Side-chain changes in a minibinder for Nocardia LpqN

The target was the lipoprotein LpqN from Nocardia, possibly a single domain of it.

Target sequence: MFTSEPGVGGFTLQVPRLPGWTQGQLEGASSPGFVLHRFEAPTADAEMGTATVTVNAYSPIENADAALSTLRTLRATGPGWQESRNEPIEVCGHRGLRVTGIEVTTGLGRQLDFLEFPYESGGSVYPIQVGSQLRVADAARYEADLRTIFDGVRVGP

Starting binder sequence: MRREEARELLRALADGSRPYFDLDPEERREILRLLDELAEENPEEREFFKSFKKVLEEGGPENDERAQMRLAYQMSQMGAYGAFRRFLRE

Here is the predicted structure of the unmutated complex.
Amino acid sequence: MFTSEPGVGGFTLQVPRLPGWTQGQLEGASSPGFVLHRFEAPTADAEMGTATVTVNAYSPIENADAALSTLRTLRATGPGWQESRNEPIEVCGHRGLRVTGIEVTTGLGRQLDFLEFPYESGGSVYPIQVGSQLRVADAARYEADLRTIFDGVRVGP
Amino acid sequence: MRREEARELLRALADGSRPYFDLDPEERREILRLLDELAEENPEEREFFKSFKKVLEEGGPENDERAQMRLAYQMSQMGAYGAFRRFLRE
């Protein structure tokens, strides 16, 4: 398990660490309260892009509905975004959404999957977004790894 | 600013060592110009570069919290695109 350091909100995110997956650089210092971790799948050709998982915690927002609405706006910034799955779920007892969609471009299509949930801590609401992306052609190759990662996400103090 | 300097700046944005809203207006213009060049050089990923550029332009001089979140999301996606990976290794 990878465990993030507590951020401004005093909570941590835990993500399964699978064999061959490597952690990318942290991008976390550019905004207060923002936490980003990126993990990359094993691949022989990193130049073509590989499957990735990102774990994003954003600055606090007014309430849970506003957090979920904001997260929907973020995922929709991708080019040609089309959702095929959007279902309620729970992550560590927090209500959220399981989302699947495709970015449709003139080049290679990408499939994205998300776990999105508001996390309440210290009187604040933090939007949490765990996302994966891969080329559509690679979906079967990484399906088991991504299921293991998504099933293992934990949040807490 | 030269393309080499713009590459280093883009790398710093991608790994989080330089926040975009801390850039001066000239640096911001150069990043936007670089994204236009990358879009033309990489037609299969052109729409990504245009989307990223749009997020940067809409987040311009304002430090709107929503604009910062959109930028942070886009920065999290930069490593997913092969053209970015190839360009940053040059």

All structures and binding effects described here came from computation rather than measurement.

The first design carried Q77R, which was predicted to make the binder tighter than the starting sequence. Gln77, in the binder's fourth helix, had only grazed the target's Thr54 and Leu112. The longer, positively charged arginine formed a salt bridge with the target's Glu103, packed against Leu112 and hydrogen-bonded to Gln133, probably making better use of this partly polar surface. Elsewhere, the binder's Glu45 gained a salt bridge with the target's Arg110. This design became the parent sequence, the base for further mutation.

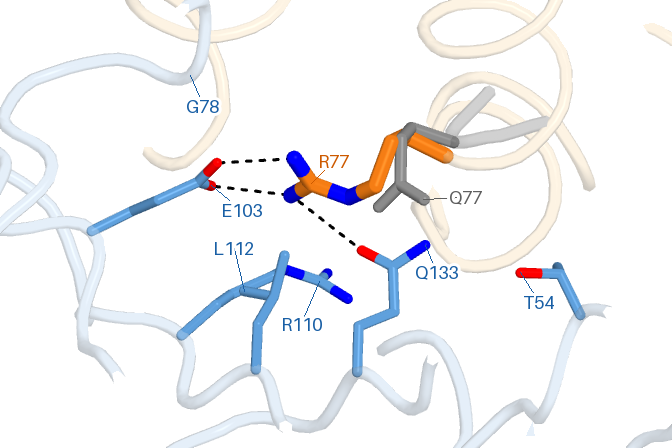
Q77R near the target's Glu103, Leu112 and Gln133, with the old side chain gray, the new one orange and target residues blue. Only one of the repeated predictions is pictured each time, with dashes for its possible hydrogen bonds; the text goes by what most predictions agree on, which may be fewer bonds.

Consider R85W, which greatly worsened predicted binding. Arg85, in the binder's fifth helix, had formed a salt bridge with the target's Glu40. Tryptophan lay against the target's Arg38 instead, and the binder's Arg77 lost its packing on Leu112. An aromatic contact apparently could not replace the charge pair, and the mutation was dropped.

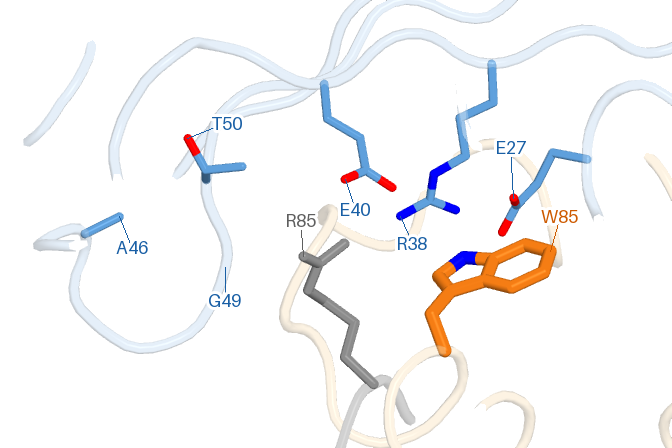
R85W beside the target's Arg38, Glu40 and Ala46.

Next to the parent sequence, the L10V/A80S/Y81L/R86K design was predicted to bind better. At the end of the fourth helix, Ser80 retained alanine's packing and added hydrogen bonds to the target's Arg38 and Thr52, a plausible benefit of a small hydroxyl among polar neighbors. Leu81 still rested on the target's Arg110 but gave up tyrosine's hydrogen bond to Glu103. Lys86 stayed against the target's Glu47, and position 10 had no lasting target contact. No single mutation could be credited, and all four entered the parent sequence.

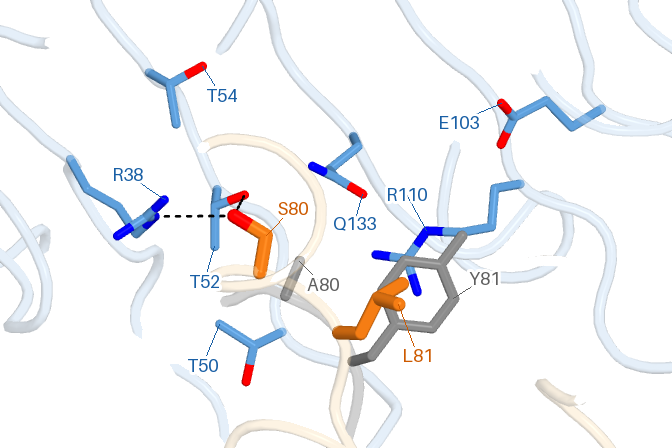
A80S and Y81L among the target's Arg38, Thr52, Glu103 and Arg110.

When A72T/Y73T was assessed, the binder underperformed the parent sequence in the prediction. Tyr73, in the fourth helix, had packed against the target's Leu74, Arg75 and Gln129, whereas the much smaller threonine offered a hydrogen bond to Tyr58. Position 72 moved from the target's Tyr58 to Phe34, and the binder shifted on the target. Loss of the broad aromatic surface may have contributed. Neither mutation was kept.

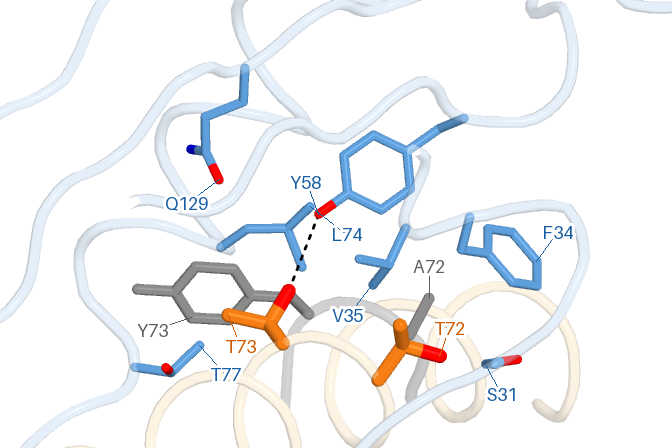
A72T and Y73T near the target's Phe34, Tyr58, Leu74 and Gln129.

Compared with the parent sequence, G82D ranked about equally for predicted binding. Glycine, in the fifth helix, had scarcely reached the target, while aspartate packed against its Met48 and formed a salt bridge with its Arg135. These contacts did not explain the unchanged result, although the cost of stripping water from charged groups can cancel their attraction. Gly82 was retained.

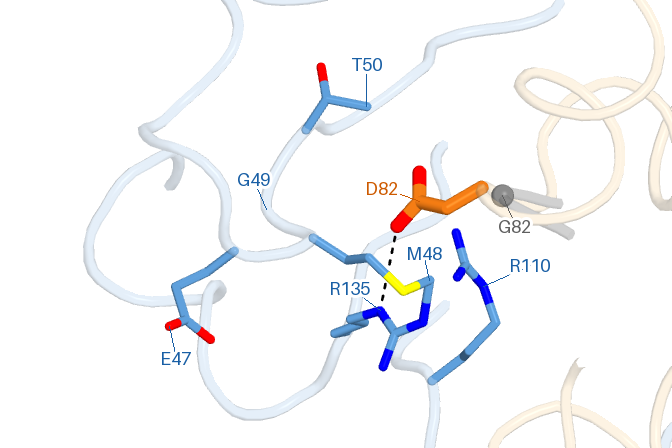
G82D beside the target's Met48, Arg110 and Arg135.

Predicted binding after F21Y/Q68H/L81Q/A83L was weaker. Binder positions 21 and 68 had little contact with the target before or after. Gln81 lay against the target's Arg110 as leucine had, and Leu83 added packing on Met48. Farther away, the binder's Glu44 lost a backbone hydrogen bond to the target's Leu108, and its Phe48 lost packing on Pro79 and Glu103. These indirect losses may have outweighed the gains, and the set was discarded.

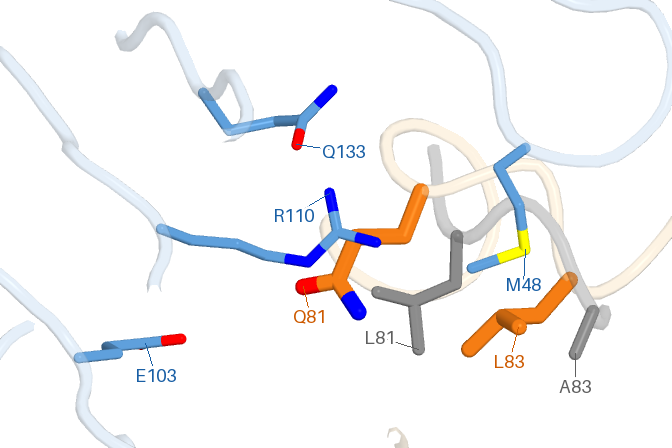
L81Q and A83L near the target's Met48, Glu103 and Arg110.

P19T/R66H/Y73V/S76F likely made the binder far looser than the parent sequence, according to the modelling. No reliable bound arrangement emerged, leaving only the old contacts to interpret. The binder's Pro19 had no stable target contact, but Arg66 had paired with the target's Glu62, Tyr73 had covered Leu74, and Ser76 had hydrogen-bonded to Thr54 and Asn56. Altering these fourth-helix residues together may have removed too much support. The parent sequence stood.

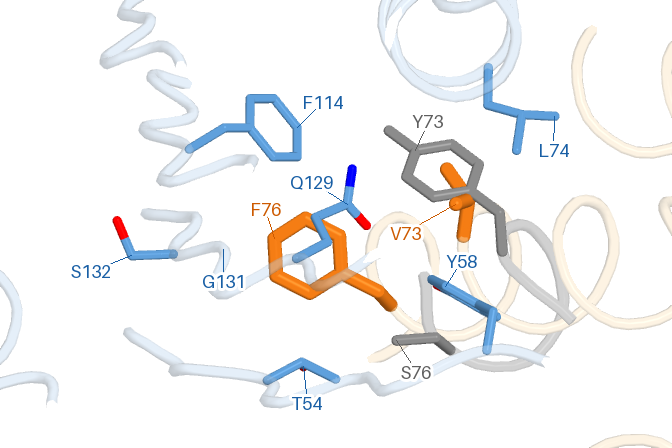
Y73V and S76F with the target's Thr54, Tyr58, Leu74 and Gln129.

Consider next E45R, which sharply worsened predicted binding and left the binder's placement uncertain. Glu45, in a binder loop, had packed on the target's Met48 and formed a salt bridge with its Arg110. Reversing the charge presumably turned that attraction into repulsion, so glutamate stayed.

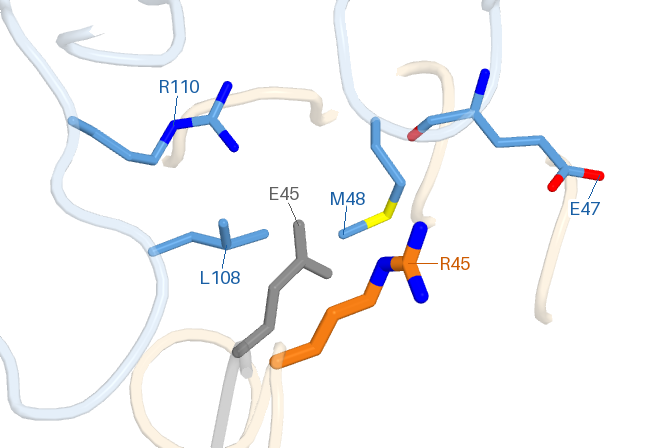
E45R laid onto the parent sequence's pose, near the target's Met48, Leu108 and Arg110.

Next to the parent sequence, the D15Y/F21V/M75I/R77L design was expected to bind far worse. It too could not be placed with confidence. The binder's Asp15, Phe21 and Met75 had made faint contact at most, whereas Arg77 had engaged the target's Glu103 and Gln133. Leucine can form neither a salt bridge nor a side-chain hydrogen bond, making R77L the likeliest cause, though it was not tested alone. None of the mutations was adopted.

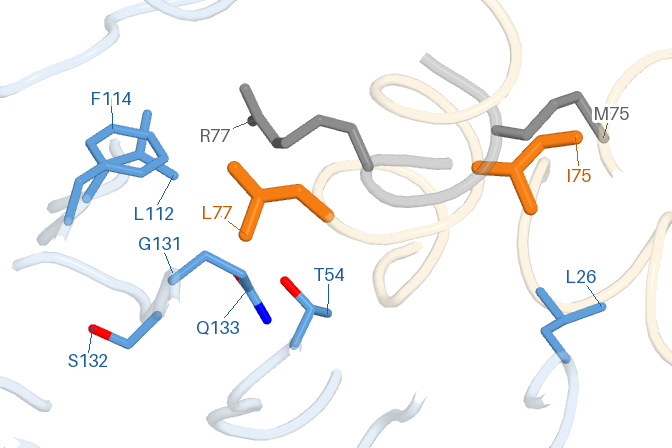
M75I and R77L near the target's Leu26, Leu112 and Gln133.

On assessment of E45D/S51V/Q68K/R77Q, the modelled binder underperformed the parent sequence by a wide margin. The binder's Asp45 kept the negative charge but, being shorter, apparently could not reach the target's Arg110. Gln77 hydrogen-bonded to the target's Thr54 and lost the salt bridge with Glu103. Val51 made no lasting contact, Lys68 packed on the target's Phe34, and the pose shifted. The broken charge pairs offered a plausible explanation, and the design was set aside.

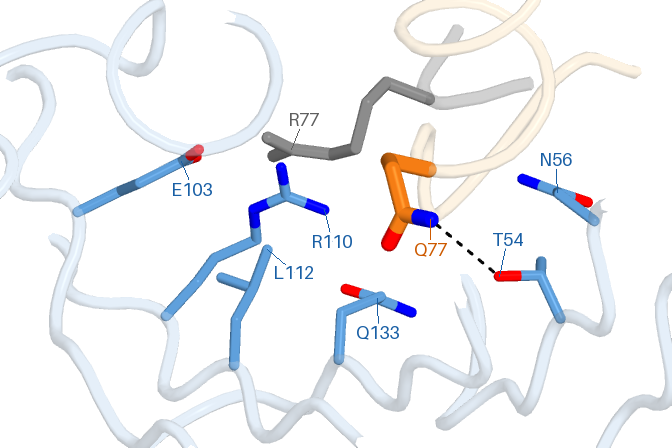
R77Q among the target's Thr54, Glu103, Arg110 and Gln133.

Benchmarked against the parent sequence, R85I ranked lower for predicted binding. Isoleucine only brushed the target's Ala46 and could not pair with Glu40. Together with R85W, this suggested that the position needed a long, positive side chain more than hydrophobic bulk. Arg85 remained.

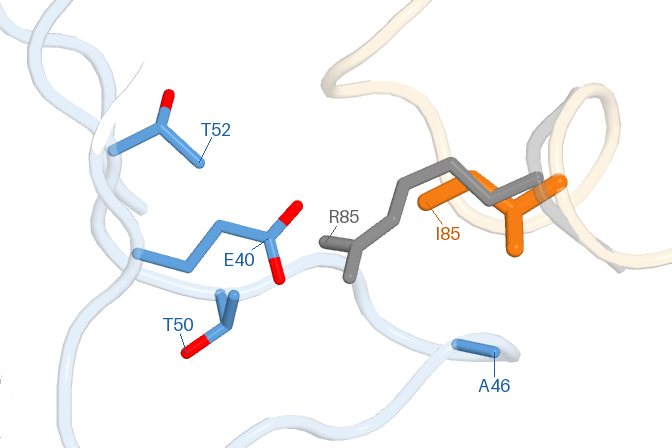
R85I near the target's Glu40 and Ala46.

Binding after F48Y/S51T was predicted to be stronger. Phe48, in the binder's third helix, had packed against the target's Pro79, Glu103, Thr105 and Arg110. Tyrosine preserved that packing and added hydrogen bonds to Glu103 and the backbone of Arg110, while Thr51, like serine, only skirted the target's Thr77 and Pro79. The contacts pointed to the tyrosine hydroxyl, although the mutations were never separated. Both joined the parent sequence.

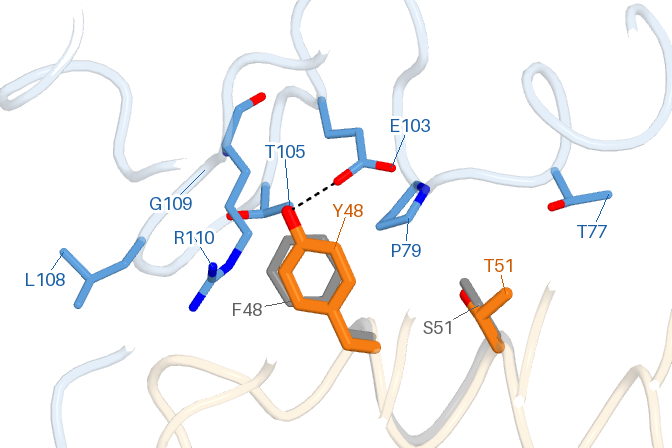
F48Y and S51T beside the target's Thr77, Pro79, Glu103 and Arg110.

D15Y/E44V/E47T/A72V was predicted to make the binder looser than the parent sequence. The binder's Tyr15 gained packing on the target's Glu27, and Val44 and Val72 preserved the contacts of the residues they replaced. In the third helix, however, Thr47 lost glutamate's hydrogen bonds to the target's Thr106, perhaps for lack of reach. The binder's Glu45 also parted from Arg110. Either loss could have mattered, and the parent sequence was unchanged.

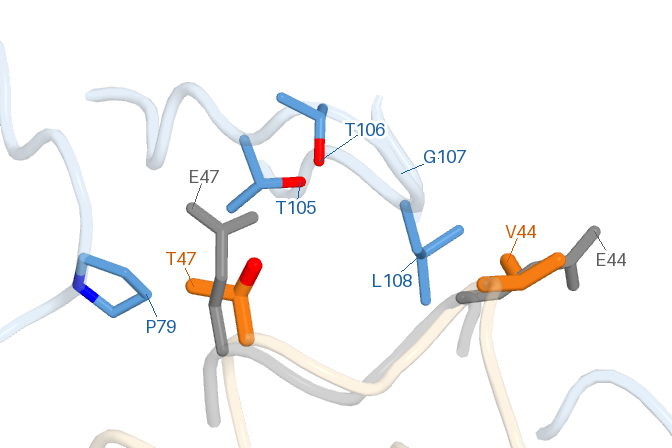
E44V and E47T along the target's Pro79, Thr105, Thr106 and Leu108.

Consider D15G/E44P/M69F/R85E, which also worsened predicted binding. The binder's Gly15 remained marginal, and Pro44 kept the backbone hydrogen bond to the target's Leu108 without the packing. In the fourth helix, the rigid Phe69 stayed against the target's Tyr58 and Leu74 but lost Leu71 and Pro127, which the flexible methionine had reached. Glu85 paired with the target's Arg38 yet sat close to the like charge of Glu40, consistent with a preference for arginine there. The set was not carried forward.

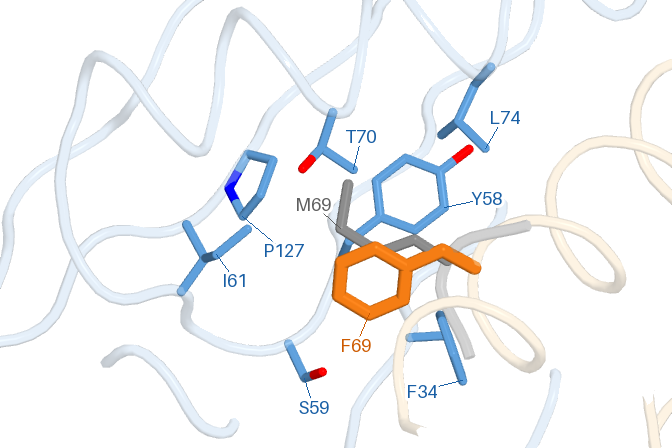
M69F among the target's Tyr58, Thr70, Leu74 and Pro127.

Next to the parent sequence, the G82D/K86R design was predicted to bind about equally well. The binder's Asp82 formed salt bridges with the target's Arg110 and Arg135. Lys86 had hardly touched the target, and its replacement put a positive charge near Arg135. Repulsion may have offset a gain, but G82D alone had also been neutral, so its salt bridges were probably worth little. Neither mutation was retained.

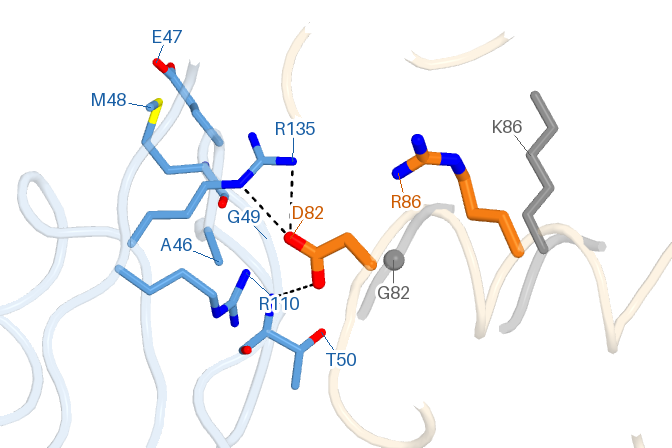
G82D and K86R near the target's Glu47, Arg110 and Arg135.

When E47M/Y73W/S76F/R85W was assessed, the binder fell far short of the parent sequence in predicted binding. The binder's Met47 lost the hydrogen bonds to the target's Thr106, Phe76 lost those to Arg38 and Asn56, and Trp85 lost the salt bridge with Glu40. Trp73 still covered the target's Leu74 and reached Phe114, but the new nonpolar packing apparently did not repay the polar losses. R85W had been damaging by itself, so the others' roles remained unclear. The design was dropped.

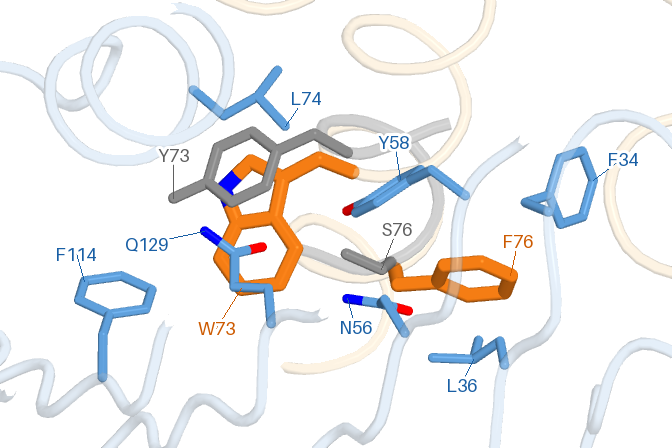
Y73W and S76F near the target's Leu36, Asn56, Leu74 and Phe114.

The best design overall combined Q77R, L10V/A80S/Y81L/R86K and F48Y/S51T. It was predicted to bind far better than the starting binder, with a confidently modelled interface.

Its sequence was: MRREEARELVRALADGSRPYFDLDPEERREILRLLDELAEENPEEREYFKTFKKVLEEGGPENDERAQMRLAYQMSRMGSLGAFRKFLRE

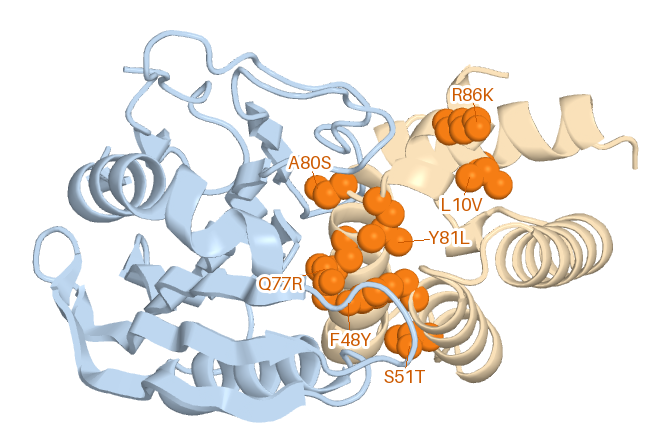
The whole final complex, with the target pale blue, the binder pale orange and side chains that differ from the start shown as orange spheres.

The predictions favored a binder whose fourth helix carried much of the interface, supported by charge pairs on either side. Single mutations gave the firmest evidence: arginine at binder position 77 for the target's Glu103, arginine at 85 for Glu40, and glutamate at 45 for Arg110.

Combined mutations suggested, less certainly, a flexible methionine at binder position 69 and a tyrosine at 73 around the target's Leu74, with small serines at 76 and 80 to hydrogen-bond near Arg38. In the third helix, the predictions favored glutamate at 47 to reach the target's Thr106, and tyrosine at 48 to combine packing with hydrogen bonds to Glu103 and Arg110.

The changes to avoid, by these predictions, were reversing or shortening the paired charges, shrinking Tyr73, and trading polar contacts for hydrophobic bulk. Extra salt bridges from position 82 brought no clear predicted benefit.